# Fitting a nanobody to a DUF4367 protein

How does a binder cover a sheet on which oily side chains lie among charged ones? Burying hydrocarbon is favorable, but stripping water from a charged or polar group is costly unless it finds a new partner. The strands and loops of this site, on a DUF4367 domain-containing protein from Faecalibacterium, pose that problem to a nanobody.

Target sequence: IEMQLTYQMDGEPLEQLPNGYSDHYVPDGFERDYERGYDNEISFLHAYVDANDKSIFYYVDCSVIQDYGQIETFDNEHTVYERIKVGTADATLGTNNSGGRTGYVLVWEKDGISHTIIGKISREELLRIAESIS

Starting nanobody: DVQLVESGGGLVQAGGSLRLSCAASGFAIGESLMYWGRQAPGKGREWVSGIRAYAGRTYYADSVKGRFTISRDNAKNTLYLQMNNLKPEDTALYYCARMDVWHNGKLYWGQGTQVTVSS

Here is the predicted structure of the unmutated complex.
Amino acid sequence: IEMQLTYQMDGEPLEQLPNGYSDHYVPDGFERDYERGYDNEISFLHAYVDANDKSIFYYVDCSVIQDYGQIETFDNEHTVYERIKVGTADATLGTNNSGGRTGYVLVWEKDGISHTIIGKISREELLRIAESIS
Amino acid sequence: DVQLVESGGGLVQAGGSLRLSCAASGFAIGESLMYWGRQAPGKGREWVSGIRAYAGRTYYADSVKGRFTISRDNAKNTLYLQMNNLKPEDTALYYCARMDVWHNGKLYWGQGTQVTVSS
């Protein structure tokens, strides 16, 4: 079962991420995991693991949008969605309770960049991370 | 058990096409970040194409954009890479990868399927 969402982009197309584009806030107790990420000119994935419990993990995934007409779908088998704001941008927040601990997925598009933050962190920390991305 | 099994590789002439498959078990691919990477002999791993968890937006490295298409079939729990207009520089071991934060946070890699493009 899938839920389909269509995004309308504001902003000009990019060929690559701006220099230095990244998340700039990391919640206390989390450490960067360089083995699970990647970085290139058009995208990055930055993974973080809780220092005391390696099963607690989140990642930040940003990519230049390459297909503006693409219809995005959301898997709703285990995740319940709502619409929220990240700054002025519309965002989709999913709540997932798989694995015995509540986690979140947050997806939004701004300035030609698609953003995803996903993991077992509080809603408040997830939003702080989202607002730190520049 | 999480398993990723790639297939569909082979020897093909330049300009030809191949379709790679990655059969997944032990998790729902729509709830994971899935991507294809490749590794040529003596080189590091190169990201090729990805499909996001949940939203399903697709992304491509510049070197394959317009020639490769990633897709997934959630009902069959299978990830695909359609490769058209293949070039000798596409020769590599192609592998799928999965990241899922809900259960154990592990990064999983398949064993890979060899693609060899002759000139």

Residues are numbered sequentially along each chain, not by an antibody scheme. All structures here are computed, and every verdict on binding is a prediction drawn from them rather than a measurement. Each candidate is compared with the reference, the best design so far.

## CDR2 and the loops on either side

Can R52I with R57K be regarded as beneficial for engaging the target?

Prediction: No, the pair is detrimental. In the reference's CDR2, Arg52 forms a salt bridge with target Asp61, while Arg57 pairs with target Glu72 and Glu109. The candidate cannot be placed reliably. Isoleucine drops a charge and lysine has less reach than arginine, so either edit could be responsible.

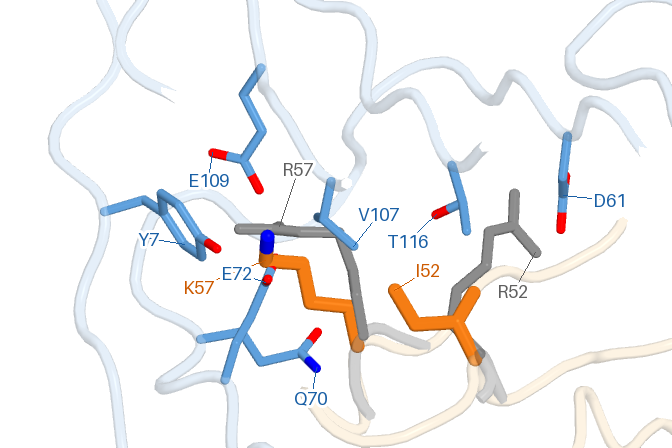
R52I and R57K overlaid on the reference pose near target Asp61, Glu72 and Glu109, with old side chains gray, new ones orange and target residues blue. Only one of the repeated predictions is pictured each time, with dashes for its possible hydrogen bonds; the text counts only contacts that most of the models share.

Is there any binding penalty from W102P?

Prediction: Yes, a penalty. Trp102 in CDR3 rests against target Asn96, Gly103, Tyr104 and Ile118, and its backbone hydrogen-bonds to target Lys120. No trustworthy pose emerges with proline, which removes the broad ring and may also bend the loop.

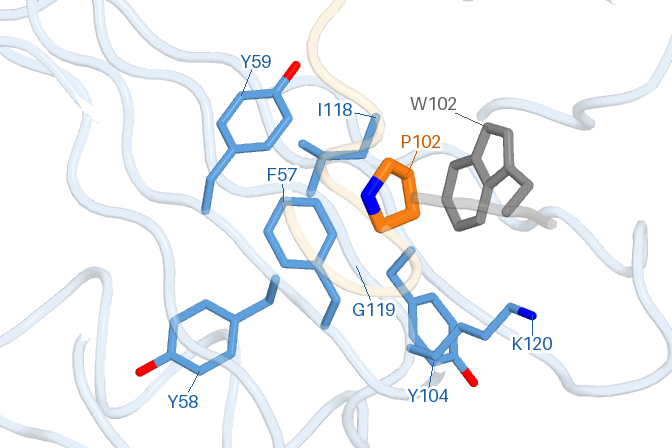
W102P overlaid on the reference pose near target Tyr104, Ile118 and Lys120.

If V101E and W102E were the only differences from the reference, would binding remain the same?

Prediction: No, it would decrease. Binder Val101, next to the tryptophan, covers target Phe57, Tyr59, Ile118 and Gly119. The new contacts are uncertain, but carboxylates are probably costly to bury on this largely nonpolar patch.

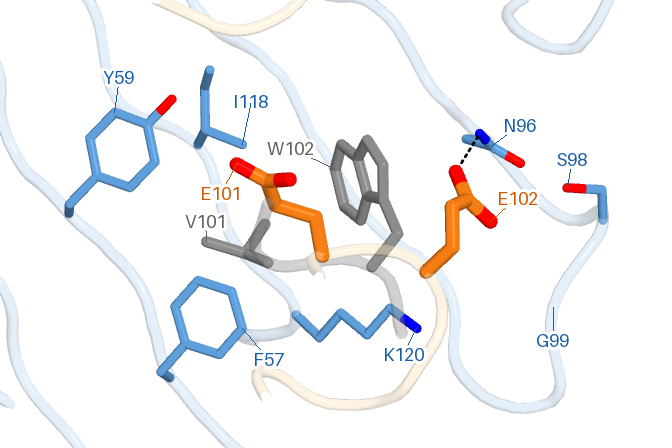
V101E and W102E with target Phe57, Tyr59, Ile118 and Lys120.

Could G30R give the binder a tighter hold?

Prediction: No, a looser hold. Gly30 in CDR1 only grazes target Asp75. Arginine might seem a natural partner for that acid, but the modelled complex is unreliable and the contacts do not explain the loss.

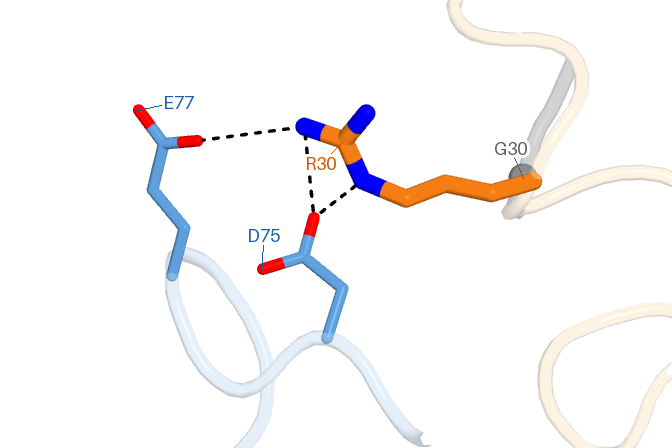
G30R with target Asp75 and Glu77.

Can R57P with N104R be considered beneficial?

Prediction: No, the combination is detrimental. Proline cannot reproduce binder Arg57's salt bridges or its hydrogen bond to the backbone of target Asp67. Asn104 in CDR3 skims target Lys54 and Ser55, where arginine might be repelled by the lysine. Without a dependable pose, both explanations are tentative.

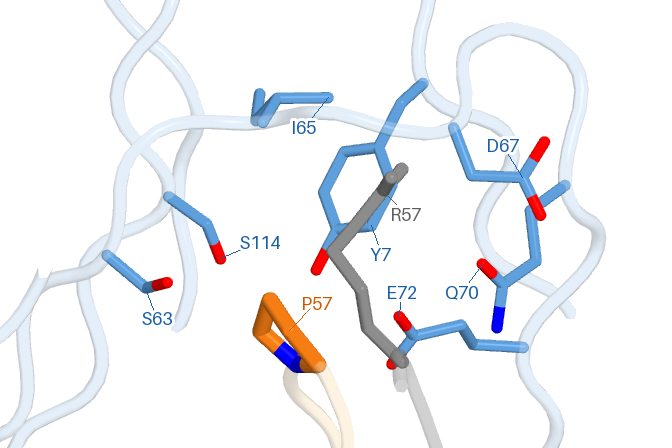
R57P with target Asp67, Gln70 and Glu72.

Does R52G carry a binding penalty?

Prediction: None, and no bonus either. The salt bridge to target Asp61 disappears and the binder shifts. Its Glu31 trades target His78 for Asn76 and escapes the like charge of target Asp75. Either the bridge contributes little or the rearrangement compensates.

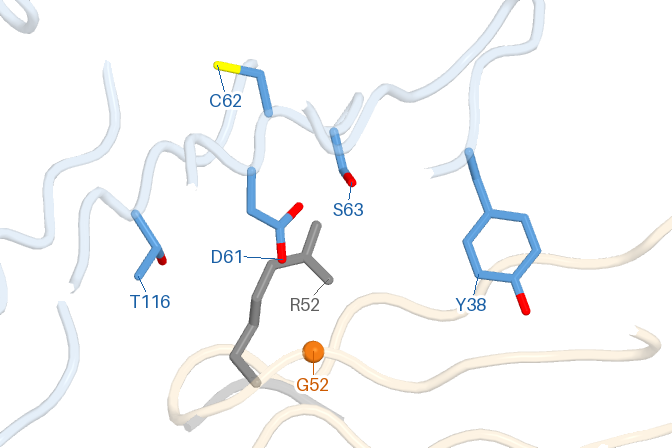
R52G with target Asp61, Ser63 and Thr116.

With only Y54H and W102G changed, would binding stay the same?

Prediction: No, it would decrease. Tyr54 in CDR2 lies against target Asp75, Thr79, Val105 and Ile118. Histidine is smaller and more polar, while glycine strips CDR3 of its tryptophan ring. Lost packing is a plausible cause, though the candidate's placement is unresolved.

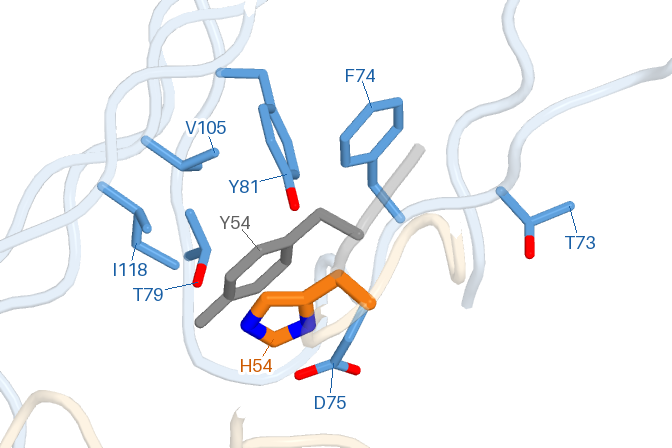
Y54H with target Thr79, Val105 and Ile118.

Could Y54F tighten the binder's hold?

Prediction: No, it loosens it. Phenylalanine keeps the ring of binder Tyr54 but lacks the hydroxyl, suggesting that the tyrosine's hydrogen bonds to target Thr79 and Asn96 matter. The new pose is too uncertain to confirm this.

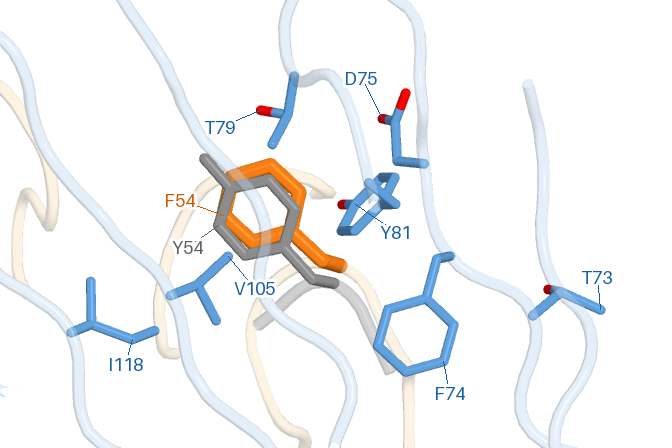
Y54F with target Phe74, Thr79 and Tyr81.

## The strands around target Asp61 and Ile118

Can R52K with N104G be regarded as beneficial?

Prediction: Yes, highly beneficial. Binder Lys52 keeps the salt bridge to target Asp61 and adds hydrogen bonds to the side chain and backbone of target Ser114. The backbone of binder Gly104 bonds to target Arg36 and Ser55, perhaps because glycine lets CDR3 bend closer. Some packing is lost elsewhere, and neither edit can take sole credit. Both enter the new reference.

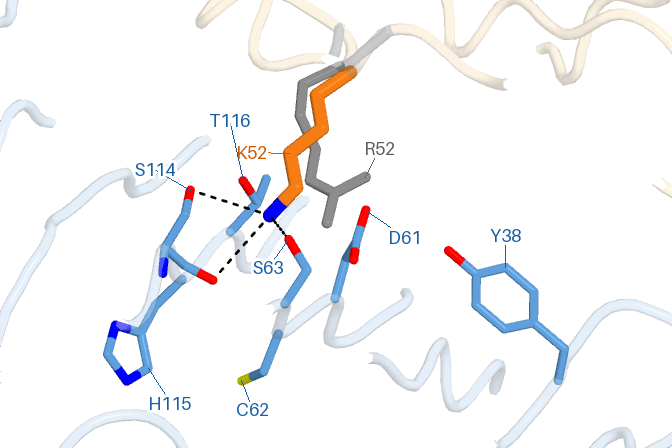
R52K with target Asp61, Ser114 and Thr116.

Any binding penalty from A55S with W102Y?

Prediction: Yes, a heavy one. Ala55 in CDR2 touches target Phe74 and Val107, whereas serine keeps only Phe74. Binder Tyr102 retains the backbone bond to target Lys120 and leans on that residue, but leaves the tryptophan's broad footprint uncovered. Both edits plausibly sacrifice nonpolar contact.

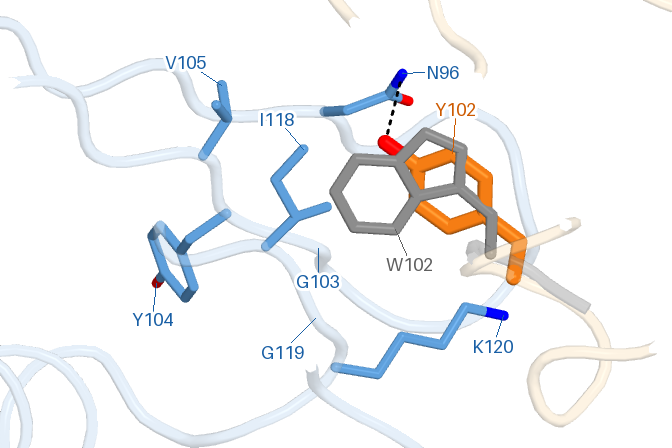
W102Y with target Asn96, Tyr104, Ile118 and Lys120.

If R57P and M99L were the only differences, would binding be unchanged?

Prediction: No, it would fall sharply. Proline again removes the charge of binder Arg57. Met99 in CDR3 fits against target Arg36, Phe57 and Tyr59, where branched leucine may sit less easily. No reliable structure shows which matters more.

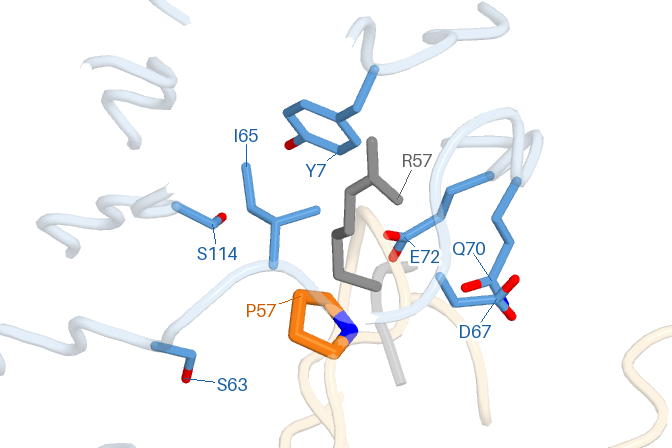
R57P with target Ser63, Asp67 and Glu72.

Could R57A give a tighter hold?

Prediction: No, a looser one. Alanine merely brushes target Ser63, giving up the links to target Asp67, Glu72 and Glu109, and binder Glu31 also lets go of target His78. This lone edit suggests that, in this pose, arginine earns its place by reaching the acidic patch.

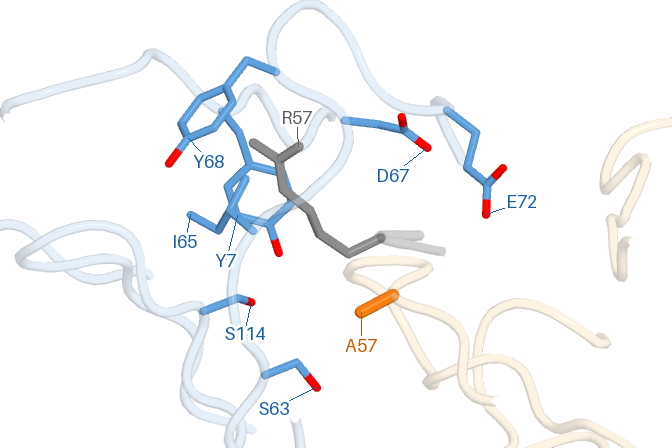
R57A with target Ser63, Asp67 and Glu72.

Is Y54K beneficial for engaging the target?

Prediction: No, it is severely detrimental. In the current reference, binder Tyr54 nestles among target Phe74, Thr79, Tyr81, Val105 and Ile118. Lysine instead pairs with target Glu2 as the binder shifts. That salt bridge apparently cannot repay the loss of a well-packed ring.

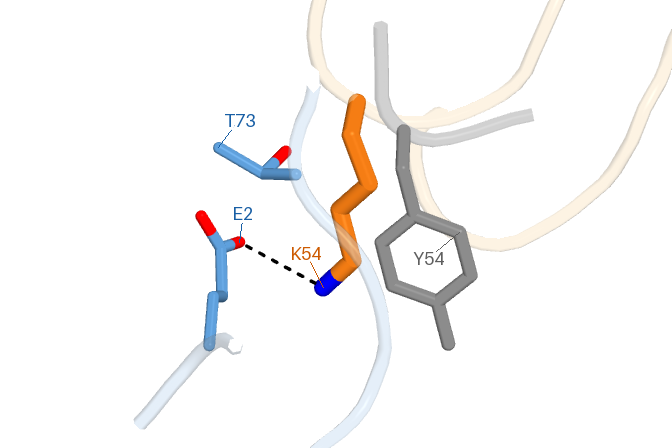
Y54K near target Glu2 and Thr73, with the reference binder overlaid on the new pose.

Is there a binding penalty from K52F with R57S?

Prediction: None; it is a bonus. Both binder positions surrender their salt bridges, and the pose moves. Phe52 spreads over target Leu45, Tyr59, Asp61, Thr116 and Ile118, while Ser57 hydrogen-bonds to target Asp61. The ring may bury oily surface while serine gives the acid a polar partner, but neither edit is tested alone. This candidate becomes the reference.

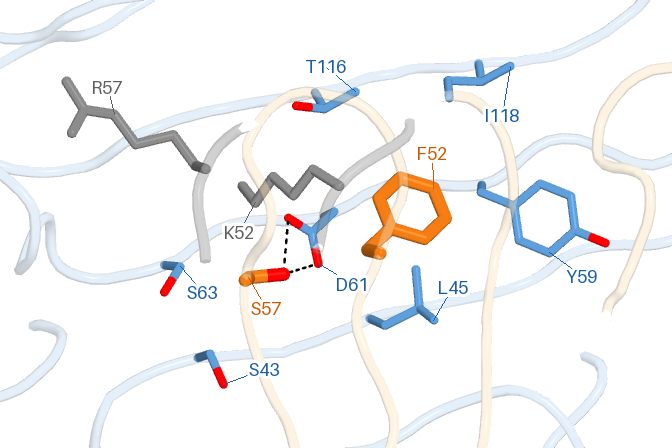
K52F and R57S with target Leu45, Tyr59, Asp61 and Ile118.

## Across the sheet, from target Phe44 to Tyr7

Would binding remain the same with Y59L and G104E?

Prediction: No, it would decrease greatly. The binder's Tyr59, in CDR2, contacts target Tyr38, Ser43, Phe44 and Leu45, hydrogen-bonding to target Asp61 and the Phe44 backbone. Leucine reaches only Tyr38. Binder Glu104 touches target Ser55 but loses glycine's backbone bond to it. Either loss could contribute.

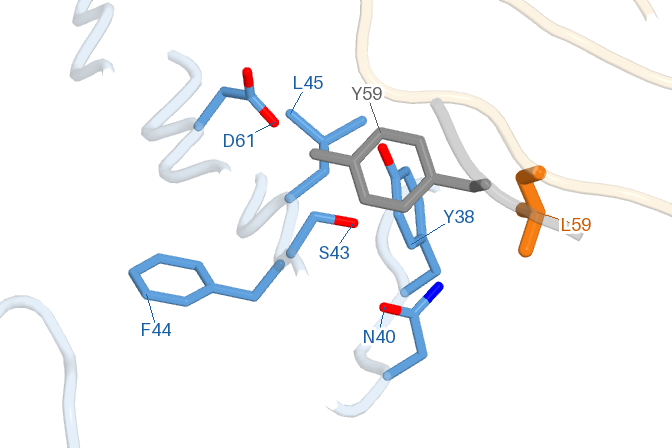
Y59L with target Tyr38, Phe44, Leu45 and Asp61.

Could S57L strengthen the binder's hold?

Prediction: No, the hold is far looser. Leucine cannot replace binder Ser57's hydrogen bond to target Asp61 and may crowd that acid with hydrocarbon. Where this candidate would sit remains unclear.

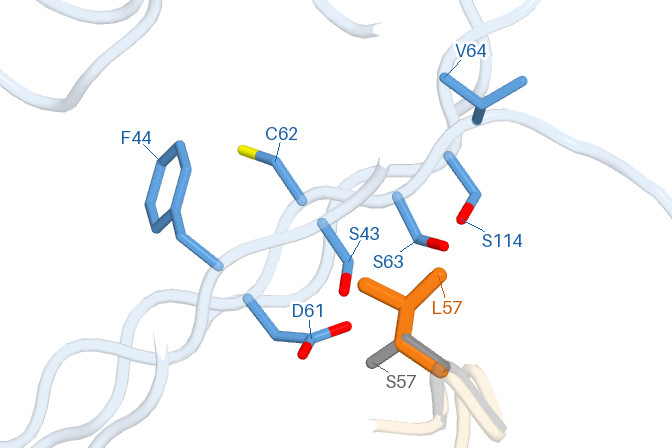
S57L overlaid on the reference pose near target Ser43, Asp61 and Ser63.

Can A55Y be counted as beneficial?

Prediction: Yes, it is beneficial. In the present pose, binder Ala55 scarcely reaches the target. Tyrosine extends to target Leu5, Tyr7, Val107, Trp108 and Ser114. It hydrogen-bonds to the Trp108 backbone, and its own backbone bonds to Tyr7. A ring with a polar tip seems to fill space that alanine leaves empty, and the edit joins the reference.

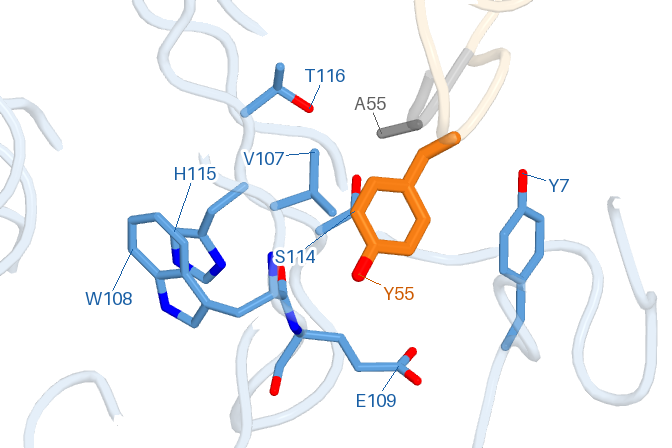
A55Y with target Tyr7, Val107, Trp108 and Ser114.

Any binding penalty from S57R?

Prediction: Yes, a large one. Binder Ser57 now hydrogen-bonds to target Ser63. Arginine instead bonds to target Ser43 and the Phe44 backbone and pairs with target Asp61, while binder framework Arg72 loses its salt bridge to target Glu72. The contacts alone do not explain so large a drop; fitting a long side chain here may strain the shifted pose.

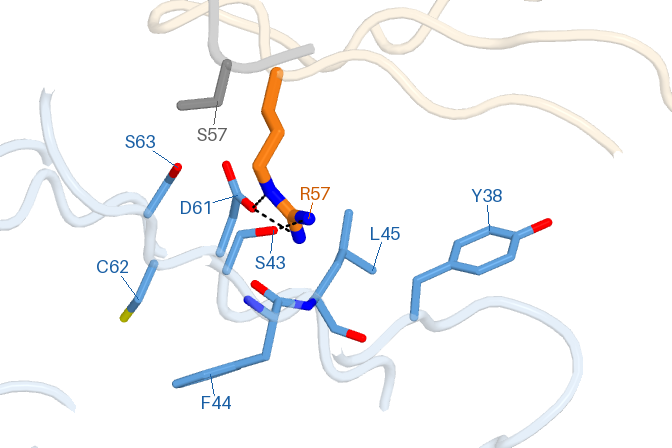
S57R with target Ser43, Phe44, Asp61 and Ser63.

## The whole interface

The best design carries R52F, A55Y, R57S and N104G relative to the start. It is predicted to bind far better, and its interface is modelled with confidence.

Final sequence: DVQLVESGGGLVQAGGSLRLSCAASGFAIGESLMYWGRQAPGKGREWVSGIFAYYGSTYYADSVKGRFTISRDNAKNTLYLQMNNLKPEDTALYYCARMDVWHGGKLYWGQGTQVTVSS

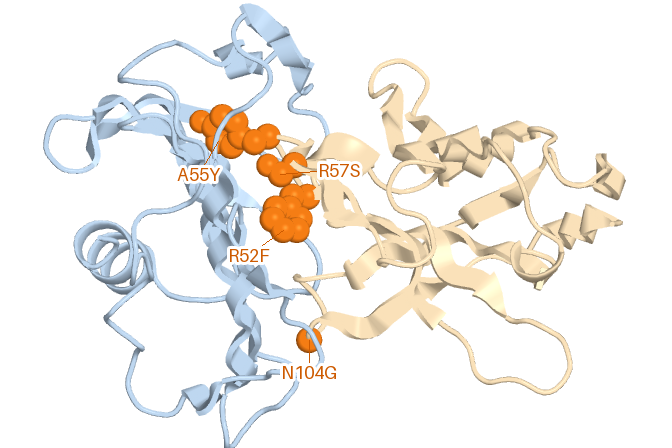
The final complex, with the target pale blue, the binder pale orange and side chains that differ from the start as orange spheres.

The predictions favor an aromatic CDR2 spread across the target's sheet. Binder Phe52 meets target Leu45 and Asp61, Tyr54 lies among target Phe74, Tyr81 and Val105, and Tyr55 reaches target Tyr7 and Trp108. Both tyrosines combine packing with hydrogen bonding. Binder Tyr59, against target Tyr38, also looks worth keeping, though it is changed only as part of a pair.

In CDR3, they favor hydrophobic Met99 and Val101 over target Phe57 and Tyr59, a broad Trp102 beside target Ile118, and a flexible Gly104 whose backbone meets target Arg36 and Ser55. Of these, only the tryptophan is tested alone.

Binder position 57 depends on its surroundings: arginine is favored while it reaches the target's glutamates, but small, polar serine is preferred once Phe52 is present and the pose has moved. The predictions argue against bulk there in that pose, against proline at binder positions 57 and 102 or arginine at 30, and against trading well-packed rings for smaller or charged side chains.